# A nanobody against a cyanobacterial chemotaxis response regulator

A surface that mixes charge with exposed hydrocarbon poses an awkward problem, because a binder has to cover the greasy parts without stranding polar groups away from water. The site on this chemotaxis signal transduction response regulator from Cyanobacteriota was such a surface, with aliphatic side chains, an arginine and a tyrosine on its helices, and aspartates and open backbone in the adjoining loops.

Target sequence: MSKIEKIKVVLIEDSAVALEILQRLISSSEQIEVVGTAMDGAAGLEVIERTQPDVICTDLQMPGMDGLEFTREVMKRFPRPVLVISNAVQPTDVDNIYNLMQAGALDFFPKPTAGSAEDYERLKSTLITKIRVLASKKVG

Starting nanobody (VHH): EVQLVESGGGLVQPGRSLTLSCAASGFISSIKDSGWYRQAPGKQRELVAAILNEFIFAADSVKGRFTISRDNAKNSIYLQMNSLRPEDTALYYCAAYDRRDRRSYWGQGTQVTVSS

Folding the sequences together gives this model.
Amino acid sequence: MSKIEKIKVVLIEDSAVALEILQRLISSSEQIEVVGTAMDGAAGLEVIERTQPDVICTDLQMPGMDGLEFTREVMKRFPRPVLVISNAVQPTDVDNIYNLMQAGALDFFPKPTAGSAEDYERLKSTLITKIRVLASKKVG
Amino acid sequence: EVQLVESGGGLVQPGRSLTLSCAASGFISSIKDSGWYRQAPGKQRELVAAILNEFIFAADSVKGRFTISRDNAKNSIYLQMNSLRPEDTALYYCAAYDRRDRRSYWGQGTQVTVSS
């Protein structure tokens, strides 16, 4: 990857506040550019088609087309690495994560749940690393 | 549906403090993510501080000076603004995400003007 080409990311998240936080975390890397955002799966598919991203970050639950159905549509129409960004892992989340992996999602990242400045930096580093790893994978 | 009403804005001198309040109405028990945005004339709206669940964010430009907090019983969000500077002058908006209908809501804003 040349130093003049950035990893293109589309971010899909139905909470406006969460979307902005995640966008700031991702954009803090000079190697990554958020080229589009959407607040639901249908709008997300349109943004993906227009922007042709390297990695797609999607919420697990969204109004209308949820993250599972969205992931299936992505893998059918525009196969790209999908990172699922979910709320903090609970015992009941295991089945949802399993179903997303069966639908083609490659990894997941839990949303921030409690935070100090140290936690923010660790979450930022982890999220950026996962995106960079996914950008190097082939999907198909 | 949720309505958000901001209050506490006004004209203050540099170095002083203000507390902004945002009262939510409607389906108040399900507010999950919340934050304060601001927009100065000729600039884009920017996120100033936020609470995601229990995670607290503050923009670098206000870190250490502004503190967001939430009173769940009153379904209210506060922004404590200390050591105010002229560049903090803006229209301040409250935003909240209602988990039940999975929508984000915005208030009309309250003006903060920092000037001698």
């Amino acid at each position: 990857m040349s130093k003049i080409e950035k990893i293109k990311v589309v971010l899909i998240e139905d909470s406006a506040v969460a979307l902005e936080i995640l966008q700031r975390l991702i954009s803090s890397s000079e190697q990554i550019e958020v080229v589009g955002t959407a607040m639901d799966g249908a709008a997300g598919l349109e943004v993906i088609e227009r922007t042709q991203p390297d990695v797609i970050c999607t919420d697990l639950q969204m109004p209308g087309m949820d993250g599972l159905e969205f992931t299936r549509e992505v893998m059918k129409r525009f196969p790209r690495p999908v990172l699922v960004i979910s709320n903090a892992v609970q015992p009941t989340d295991v089945d949802n994560i399993y179903n997303l992996m069966q639908a083609g999602a490659l990894d997941f990242f839990p949303k921030p749940t409690a935070g100090s400045a140290e936690d923010y930096e660790r979450l930022k580093s982890t999220l950026i690393t996962k995106i960079r790893v996914l950008a190097s994978k082939k999907v198909g | 549906e949720v309505q958000l009403v901001e209050s506490g804005g006004g004209l203050v001198q540099p170095g002083r403090s203000l507390t902004l309040s945002c009262a939510a109405s409607g389906f108040i028990s399900s507010i999950k993510d919340s934050g304060w945005y601001r927009q100065a004339p000729g600039k884009q709206r920017e996120l100033v501080a936020a609470i995601l669940n229990e995670f607290i964010f503050a923009a670098d430009s206000v870190k250490g000076r502004f503190t967001i907090s939430r009173d769940n019983a009153k379904n209210s969000i506060y922004l404590q603004m200390n050591s105010l500077r002229p560049e903090d002058t803006a229209l301040y908006y409250c935003a909240a995400y209602d988990r039940r209908d999975r929508r984000s809501y915005w208030g009309q804003g309250t003006q903060v003007t920092v000037s001698s």

The structures and outcomes described here all came from computation, and none was measured. A script chose the mutations, and each candidate was built on and compared with the best design so far, called the reference. Mutated residues always belong to the nanobody, whose numbering is sequential and follows no antibody scheme.

## D33N and F55H

In the starting design, Asp33 of CDR1 hydrogen-bonded to target Ser15. Phe55 of CDR2 lay against the target's Pro112–Gly115 loop and Tyr120, pairing its backbone with that of Thr113. Replacing both was predicted to destabilize the complex severely, and no reliable pose emerged. Either the lost charge or the smaller, more polar ring could have been responsible.

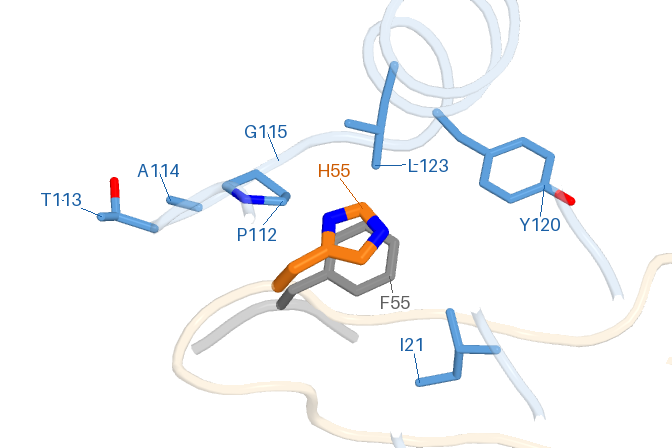
F55H beside target Ile21, Pro112–Gly115, Tyr120 and Leu123, with the old side chain gray, the new one orange and target residues blue. Throughout, dashed lines are the polar contacts of just the one model drawn; the text goes by what most predictions agree on, which may be fewer bonds.

## E54D and F57L

Glu54 made a backbone-to-backbone hydrogen bond with target Thr113 and touched Ala114, while Phe57 covered target Ile21, Arg24 and Tyr120. With both shortened, predicted binding was weaker. Asp54 rested on Thr113 without the hydrogen bond, and Leu57 no longer reached Arg24. These losses may have outweighed a new contact between binder Asp33 and target Val17.

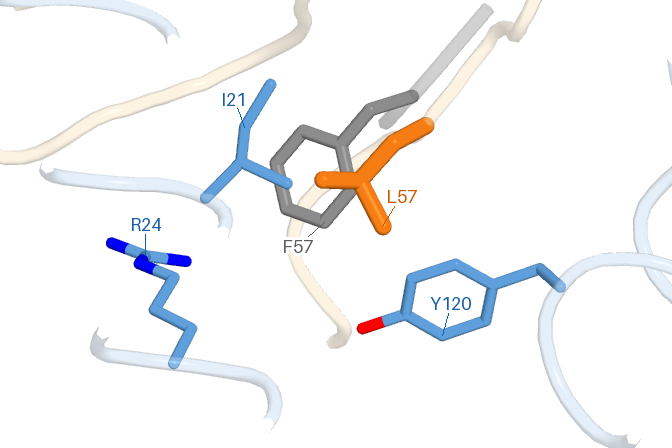
F57L with target Ile21, Arg24 and Tyr120.

## K32T and D33Q

Lys32 only grazed target Asn87, whereas Asp33 held the hydrogen bond to target Ser15. This candidate was much less likely to bind, by the model, and could not be placed with confidence. A second loss involving Asp33 suggested that a short carboxylate mattered there, though neither candidate changed it alone.

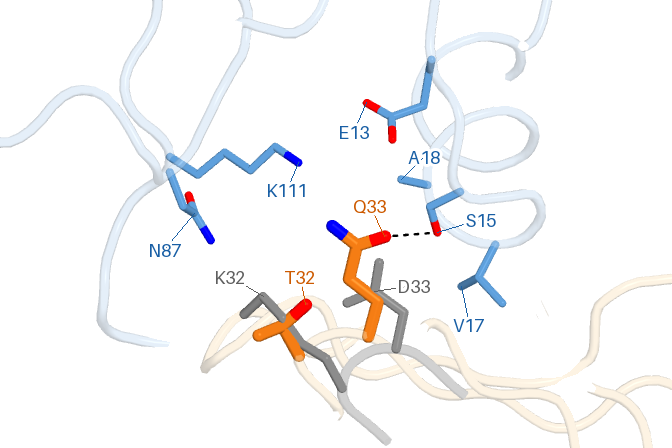
K32T and D33Q near target Ser15, Val17, Asn87 and Lys111.

## R102H and S104W

In CDR3, Arg102 formed a salt bridge with target Asp14, bonded to the Gln61 backbone and lay along Gln61–Pro63. Binder Ser104 hydrogen-bonded to the backbone of target Ala16. The two mutations brought a large predicted loss and left the binding mode uncertain. Histidine lacks arginine's reach and dependable charge, and tryptophan may have been too bulky beside the target backbone.

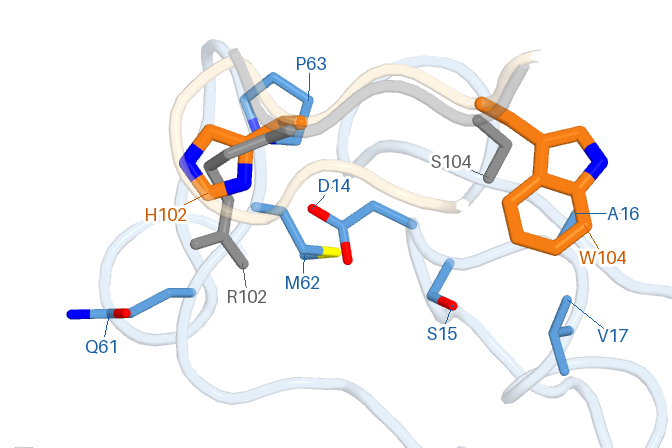
R102H and S104W, overlaid on the reference pose, with target Asp14–Val17 and Gln61–Pro63.

## F55M and F57R

These mutations removed two CDR2 rings, Phe55 from the target's Pro112–Gly115 loop and Phe57 from target Ile21 and Arg24. Both rings had also touched target Tyr120. Predicted binding was far weaker, with no dependable pose. An arginine facing Arg24 would plausibly be repelled, but the flexible methionine may have contributed too.

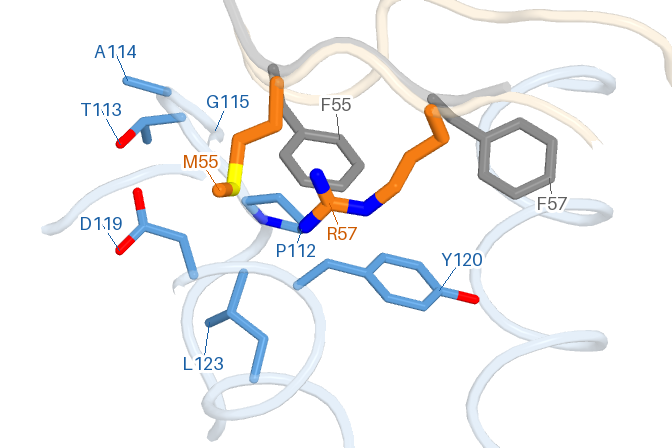
F55M and F57R, overlaid on the reference pose, with target Pro112–Gly115, Tyr120 and Leu123.

## S104N

Ser104 had a single hydrogen bond, to the backbone of target Ala16. Asparagine was predicted to stabilize the complex, and this candidate replaced the starting design as the reference. Asn104 kept that bond, added one to the backbone of target Asp14 and packed against Ala16. Its amide, both donor and acceptor, probably bridged backbone groups that the shorter hydroxyl could not span.

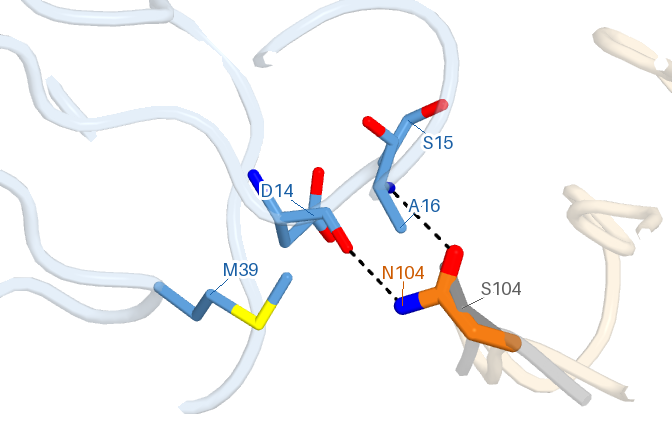
S104N with target Asp14, Ser15, Ala16 and Met39.

## G35R

Gly35 in CDR1 made only glancing contact with target Val17. Arginine here was expected to hurt badly, and the model found no convincing arrangement of the two proteins. Most likely there was no room for a long, charged side chain where there had been only a hydrogen.

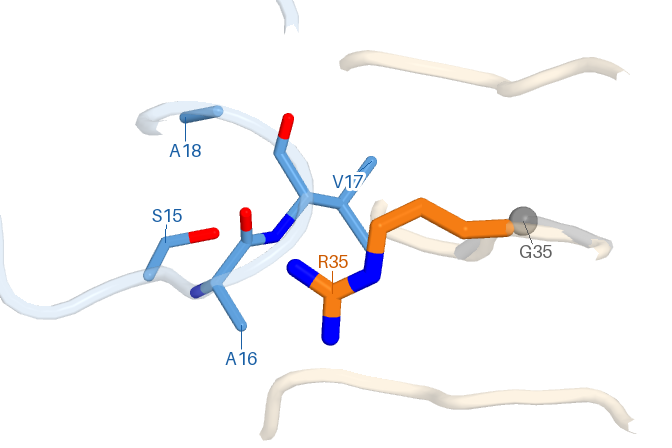
G35R, overlaid on the reference pose, with target Ser15–Ala18.

## F55T and N104V

Phe55 sat between the target's Pro112–Gly115 loop and Tyr120, and Asn104 bonded to the backbone of target Asp14 and Ala16. Two small, branched replacements gave a large predicted loss and no trustworthy pose. Valine's side chain cannot hydrogen-bond and threonine covers much less surface than a ring, so both patches may have suffered.

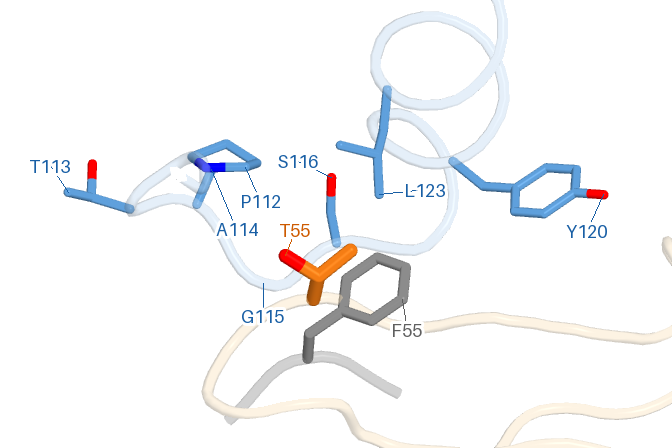
F55T with target Pro112–Ser116, Tyr120 and Leu123.

## Y97P and R102A

Tyr97 hydrogen-bonded to target Asp14 and leaned on Asp14 and Ser15. In this reference, Arg102 simply lay along target Gln61–Pro63. The pair of mutations was predicted to destabilize the complex greatly, leaving no pose worth interpreting. Two large contact surfaces were removed at once, and proline may also have distorted the base of CDR3.

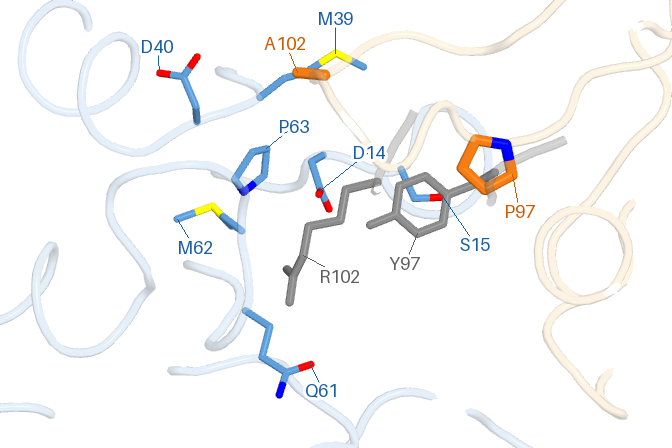
Y97P and R102A, overlaid on the reference pose, with target Asp14, Ser15 and Gln61–Pro63.

## F55Y and F57W

Larger aromatics replaced Phe55, on the target's Pro112–Gly115 loop and Tyr120, and Phe57, on target Ile21, Arg24 and Tyr120. Predicted binding was essentially unchanged, so the reference stood. Tyr55 retained target Pro112 and Tyr120, and Trp57 retained Ile21 and Arg24. Binder Tyr37 gained contact with target Val17, while binder Leu47 lost its backbone hydrogen bond to Arg24. The patch seemed to tolerate bigger rings without rewarding them.

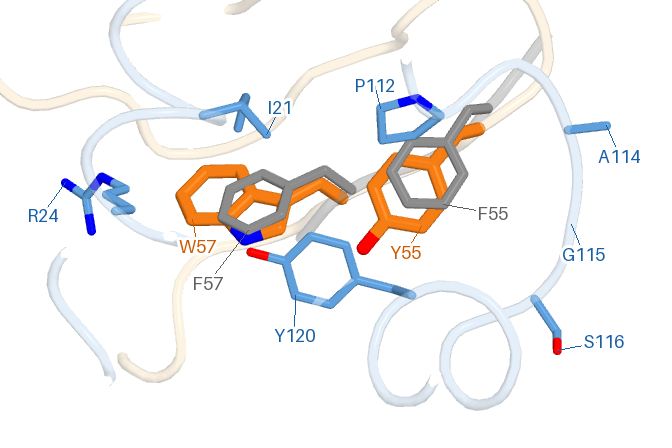
F55Y and F57W with target Ile21, Arg24, Pro112 and Tyr120.

## F57D and Y97F

Phe57 covered target Ile21, Arg24 and Tyr120, and Tyr97 hydrogen-bonded to target Asp14. Making the first acidic and removing the second's hydroxyl produced a predicted gain, and both mutations were carried forward.

Asp57 formed a salt bridge with Arg24 and a hydrogen bond to Tyr120, while Phe97 still rested on target Asp14 and Ser15. Binder Asn53 now bonded to target Asn87 and the Pro112 backbone, and binder Ala50 met Ile21, although binder Leu47, Leu52 and Glu54 each gave up some packing. The new polar contacts may explain the gain, but the two mutations' shares could not be separated.

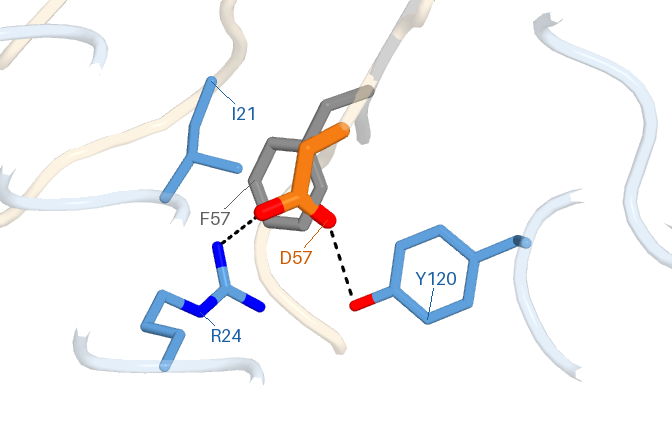
F57D with target Ile21, Arg24 and Tyr120.

## L52I and F55I

Leu52 touched target Ala18, Ile21 and Pro112, and Phe55 now nestled among target Ile21, Pro112, Ala114, Tyr120 and Leu123. With isoleucine at both positions, the nanobody was less likely to bind, by the model. Ile52 reached only target Val17 and Ala18, and Ile55 lost Ile21 and Leu123. Side chains that branch close to the backbone probably filled this hydrophobic patch less well, despite contacts gained elsewhere.

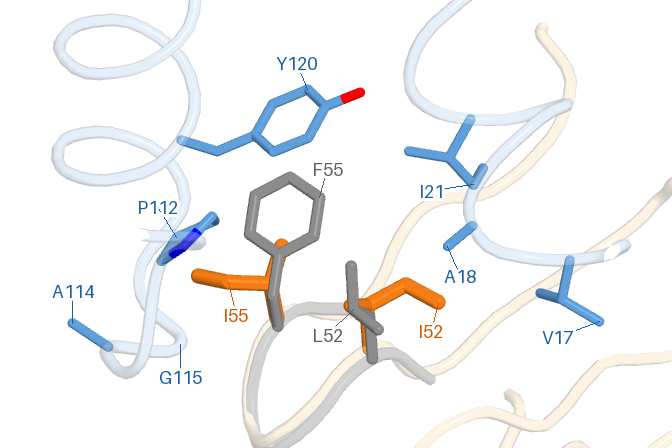
L52I and F55I with target Val17, Ala18, Ile21, Pro112 and Tyr120.

## R99N

Arg99 in CDR3 merely brushed target Asn87. Asparagine made no appreciable difference to predicted binding and was not retained. It had no persistent target contact. Binder Asn53 lost its hydrogen bonds while packing on target Val17 and Ile21 increased, changes that may have offset each other.

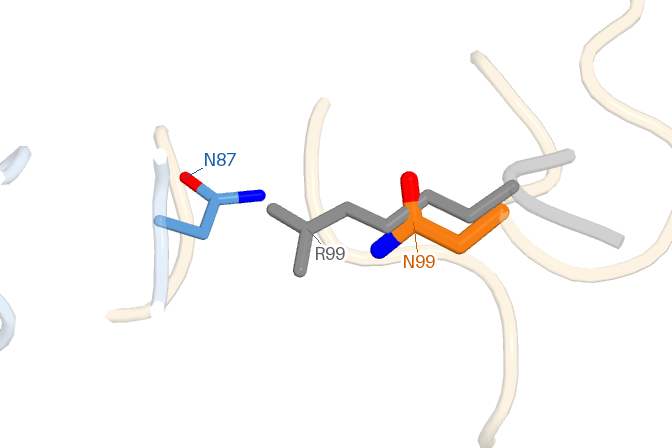
R99N with target Asn87.

## F97M

The Phe97 ring lay over target Asp14 and Ser15. Exchanging it for methionine was expected to hurt. Met97 kept only Ser15, and binder Asn53 again lost its hydrogen bonds as packing returned elsewhere. Since similar distant changes had been harmless with R99N, the loss of a flat ring over Asp14 seemed the likelier cause.

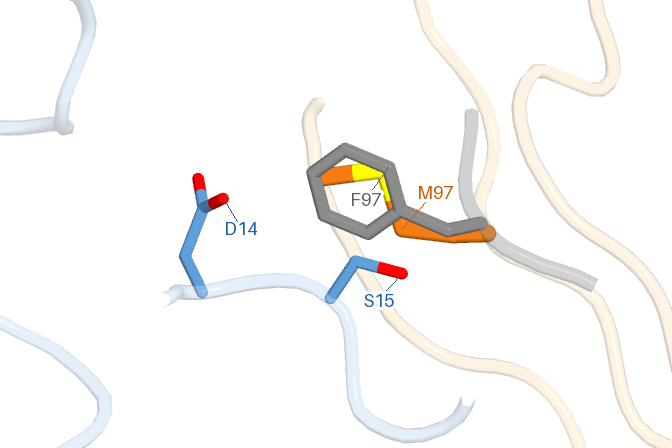
F97M with target Asp14 and Ser15.

## L52M and R99Q

Leu52 contacted target Ala18, Ile21 and Pro112, while Arg99 sat at the fringe near target Asn87. The model rated this candidate about level with the reference, which was kept. Met52 preserved leucine's contacts and also reached target Leu22, and Gln99 still only skimmed Asn87. A flexible hydrophobic chain apparently served as well as leucine.

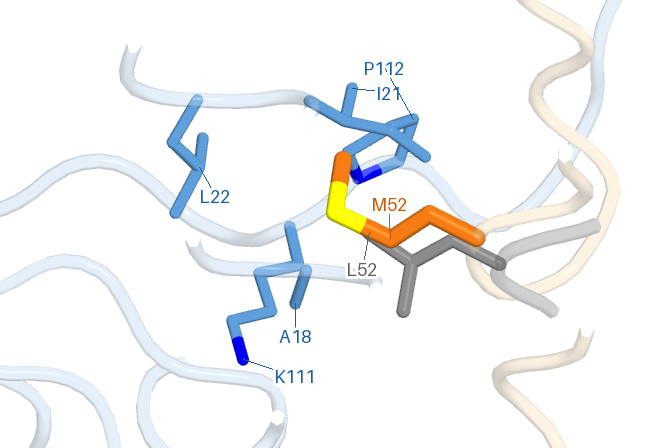
L52M with target Ala18, Ile21, Leu22, Lys111 and Pro112.

## D33N and L52N

Asparagine replaced both Asp33, the partner of target Ser15, and Leu52, which faced target Ala18, Ile21 and Pro112. Predicted binding was much weaker, and no well-defined complex resulted. An amide would be costly to bury on that nonpolar surface, although the loss of Asp33 was again a suspect.

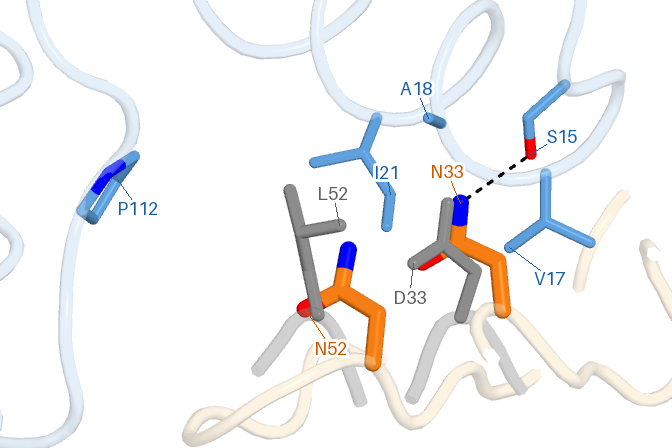
D33N and L52N with target Ser15, Val17, Ala18, Ile21 and Pro112.

## E54D and D57L

By now Glu54 scarcely reached target Thr113–Gly115, while Asp57 held its salt bridge to target Arg24 and hydrogen bond to Tyr120. The double mutation was predicted to stabilize the complex and gave a new reference. Asp54 paired its backbone with that of Thr113, Leu57 packed against target Ile21, Arg24 and Tyr120, and binder Leu47 also met Arg24.

The same Asp54 and Leu57 had brought a predicted loss in the starting design, where they missed the backbone bond and Arg24. The intervening CDR3 mutations may have changed how CDR2 was seated, though the comparison also differed, since leucine now replaced aspartate instead of phenylalanine.

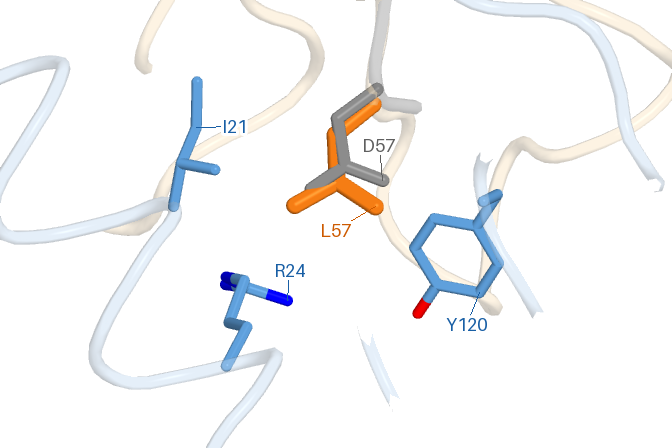
D57L with target Ile21, Arg24 and Tyr120.

## R102S

Arg102 now formed salt bridges with target Asp14 and Asp59, bonded to the Gln61 backbone and lay against Gln61 and Pro63. Serine caused a large predicted loss. It touched only Pro63, and binder Asn53 lost its hydrogen bonds too. This single mutation suggested that a long, positive side chain reaching the two aspartates was a major anchor.

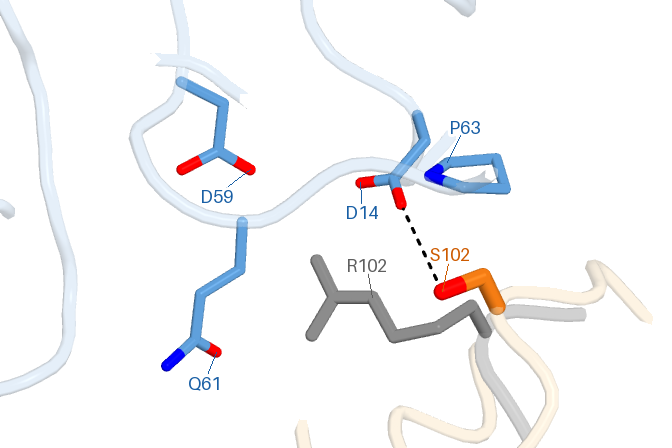
R102S with target Asp14, Asp59, Gln61 and Pro63.

## The design with E54D, F57L, Y97F and S104N

The best design overall was the one produced by E54D and D57L. It differed from the start at four positions, its interface was modelled with confidence, and its predicted binding was far stronger.

Final sequence: EVQLVESGGGLVQPGRSLTLSCAASGFISSIKDSGWYRQAPGKQRELVAAILNDFILAADSVKGRFTISRDNAKNSIYLQMNSLRPEDTALYYCAAFDRRDRRNYWGQGTQVTVSS

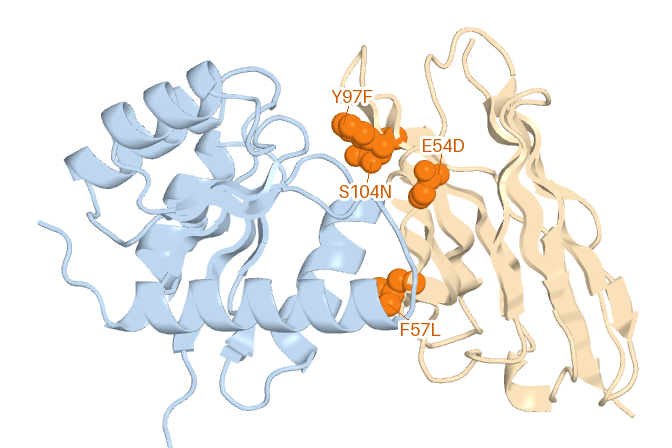
The whole final complex, with the target pale blue, the binder pale orange and side chains that differ from the start as orange spheres.

## What this target wants from a binder

At the target's acidic loops, the predictions favored binder Arg102 reaching Asp14 and Asp59, an asparagine at 104 bonding to the backbone of target Asp14 and Ala16, and an aromatic ring at 97, where the hydroxyl appeared dispensable. They also favored keeping binder Asp33 opposite target Ser15, although it was only ever mutated alongside another residue.

On the hydrophobic patch around target Ile21, Pro112 and Tyr120, they favored leucine or methionine at binder position 52 and an aromatic ring at 55, again on the evidence of paired mutations. Binder Asn53 and the Asp54 backbone added hydrogen bonds to the adjoining loop. Position 57 could either pack against target Arg24 or pair with its charge, and the best design used leucine together with Asp54. Binder position 99 mattered little.

The predictions argued against a bulky residue at binder position 35 or a shortened one at 102 and, less directly, against small or polar replacements at 52 and 55 or a positive charge at 57. They also supported retesting a rejected combination once the rest of the interface has changed.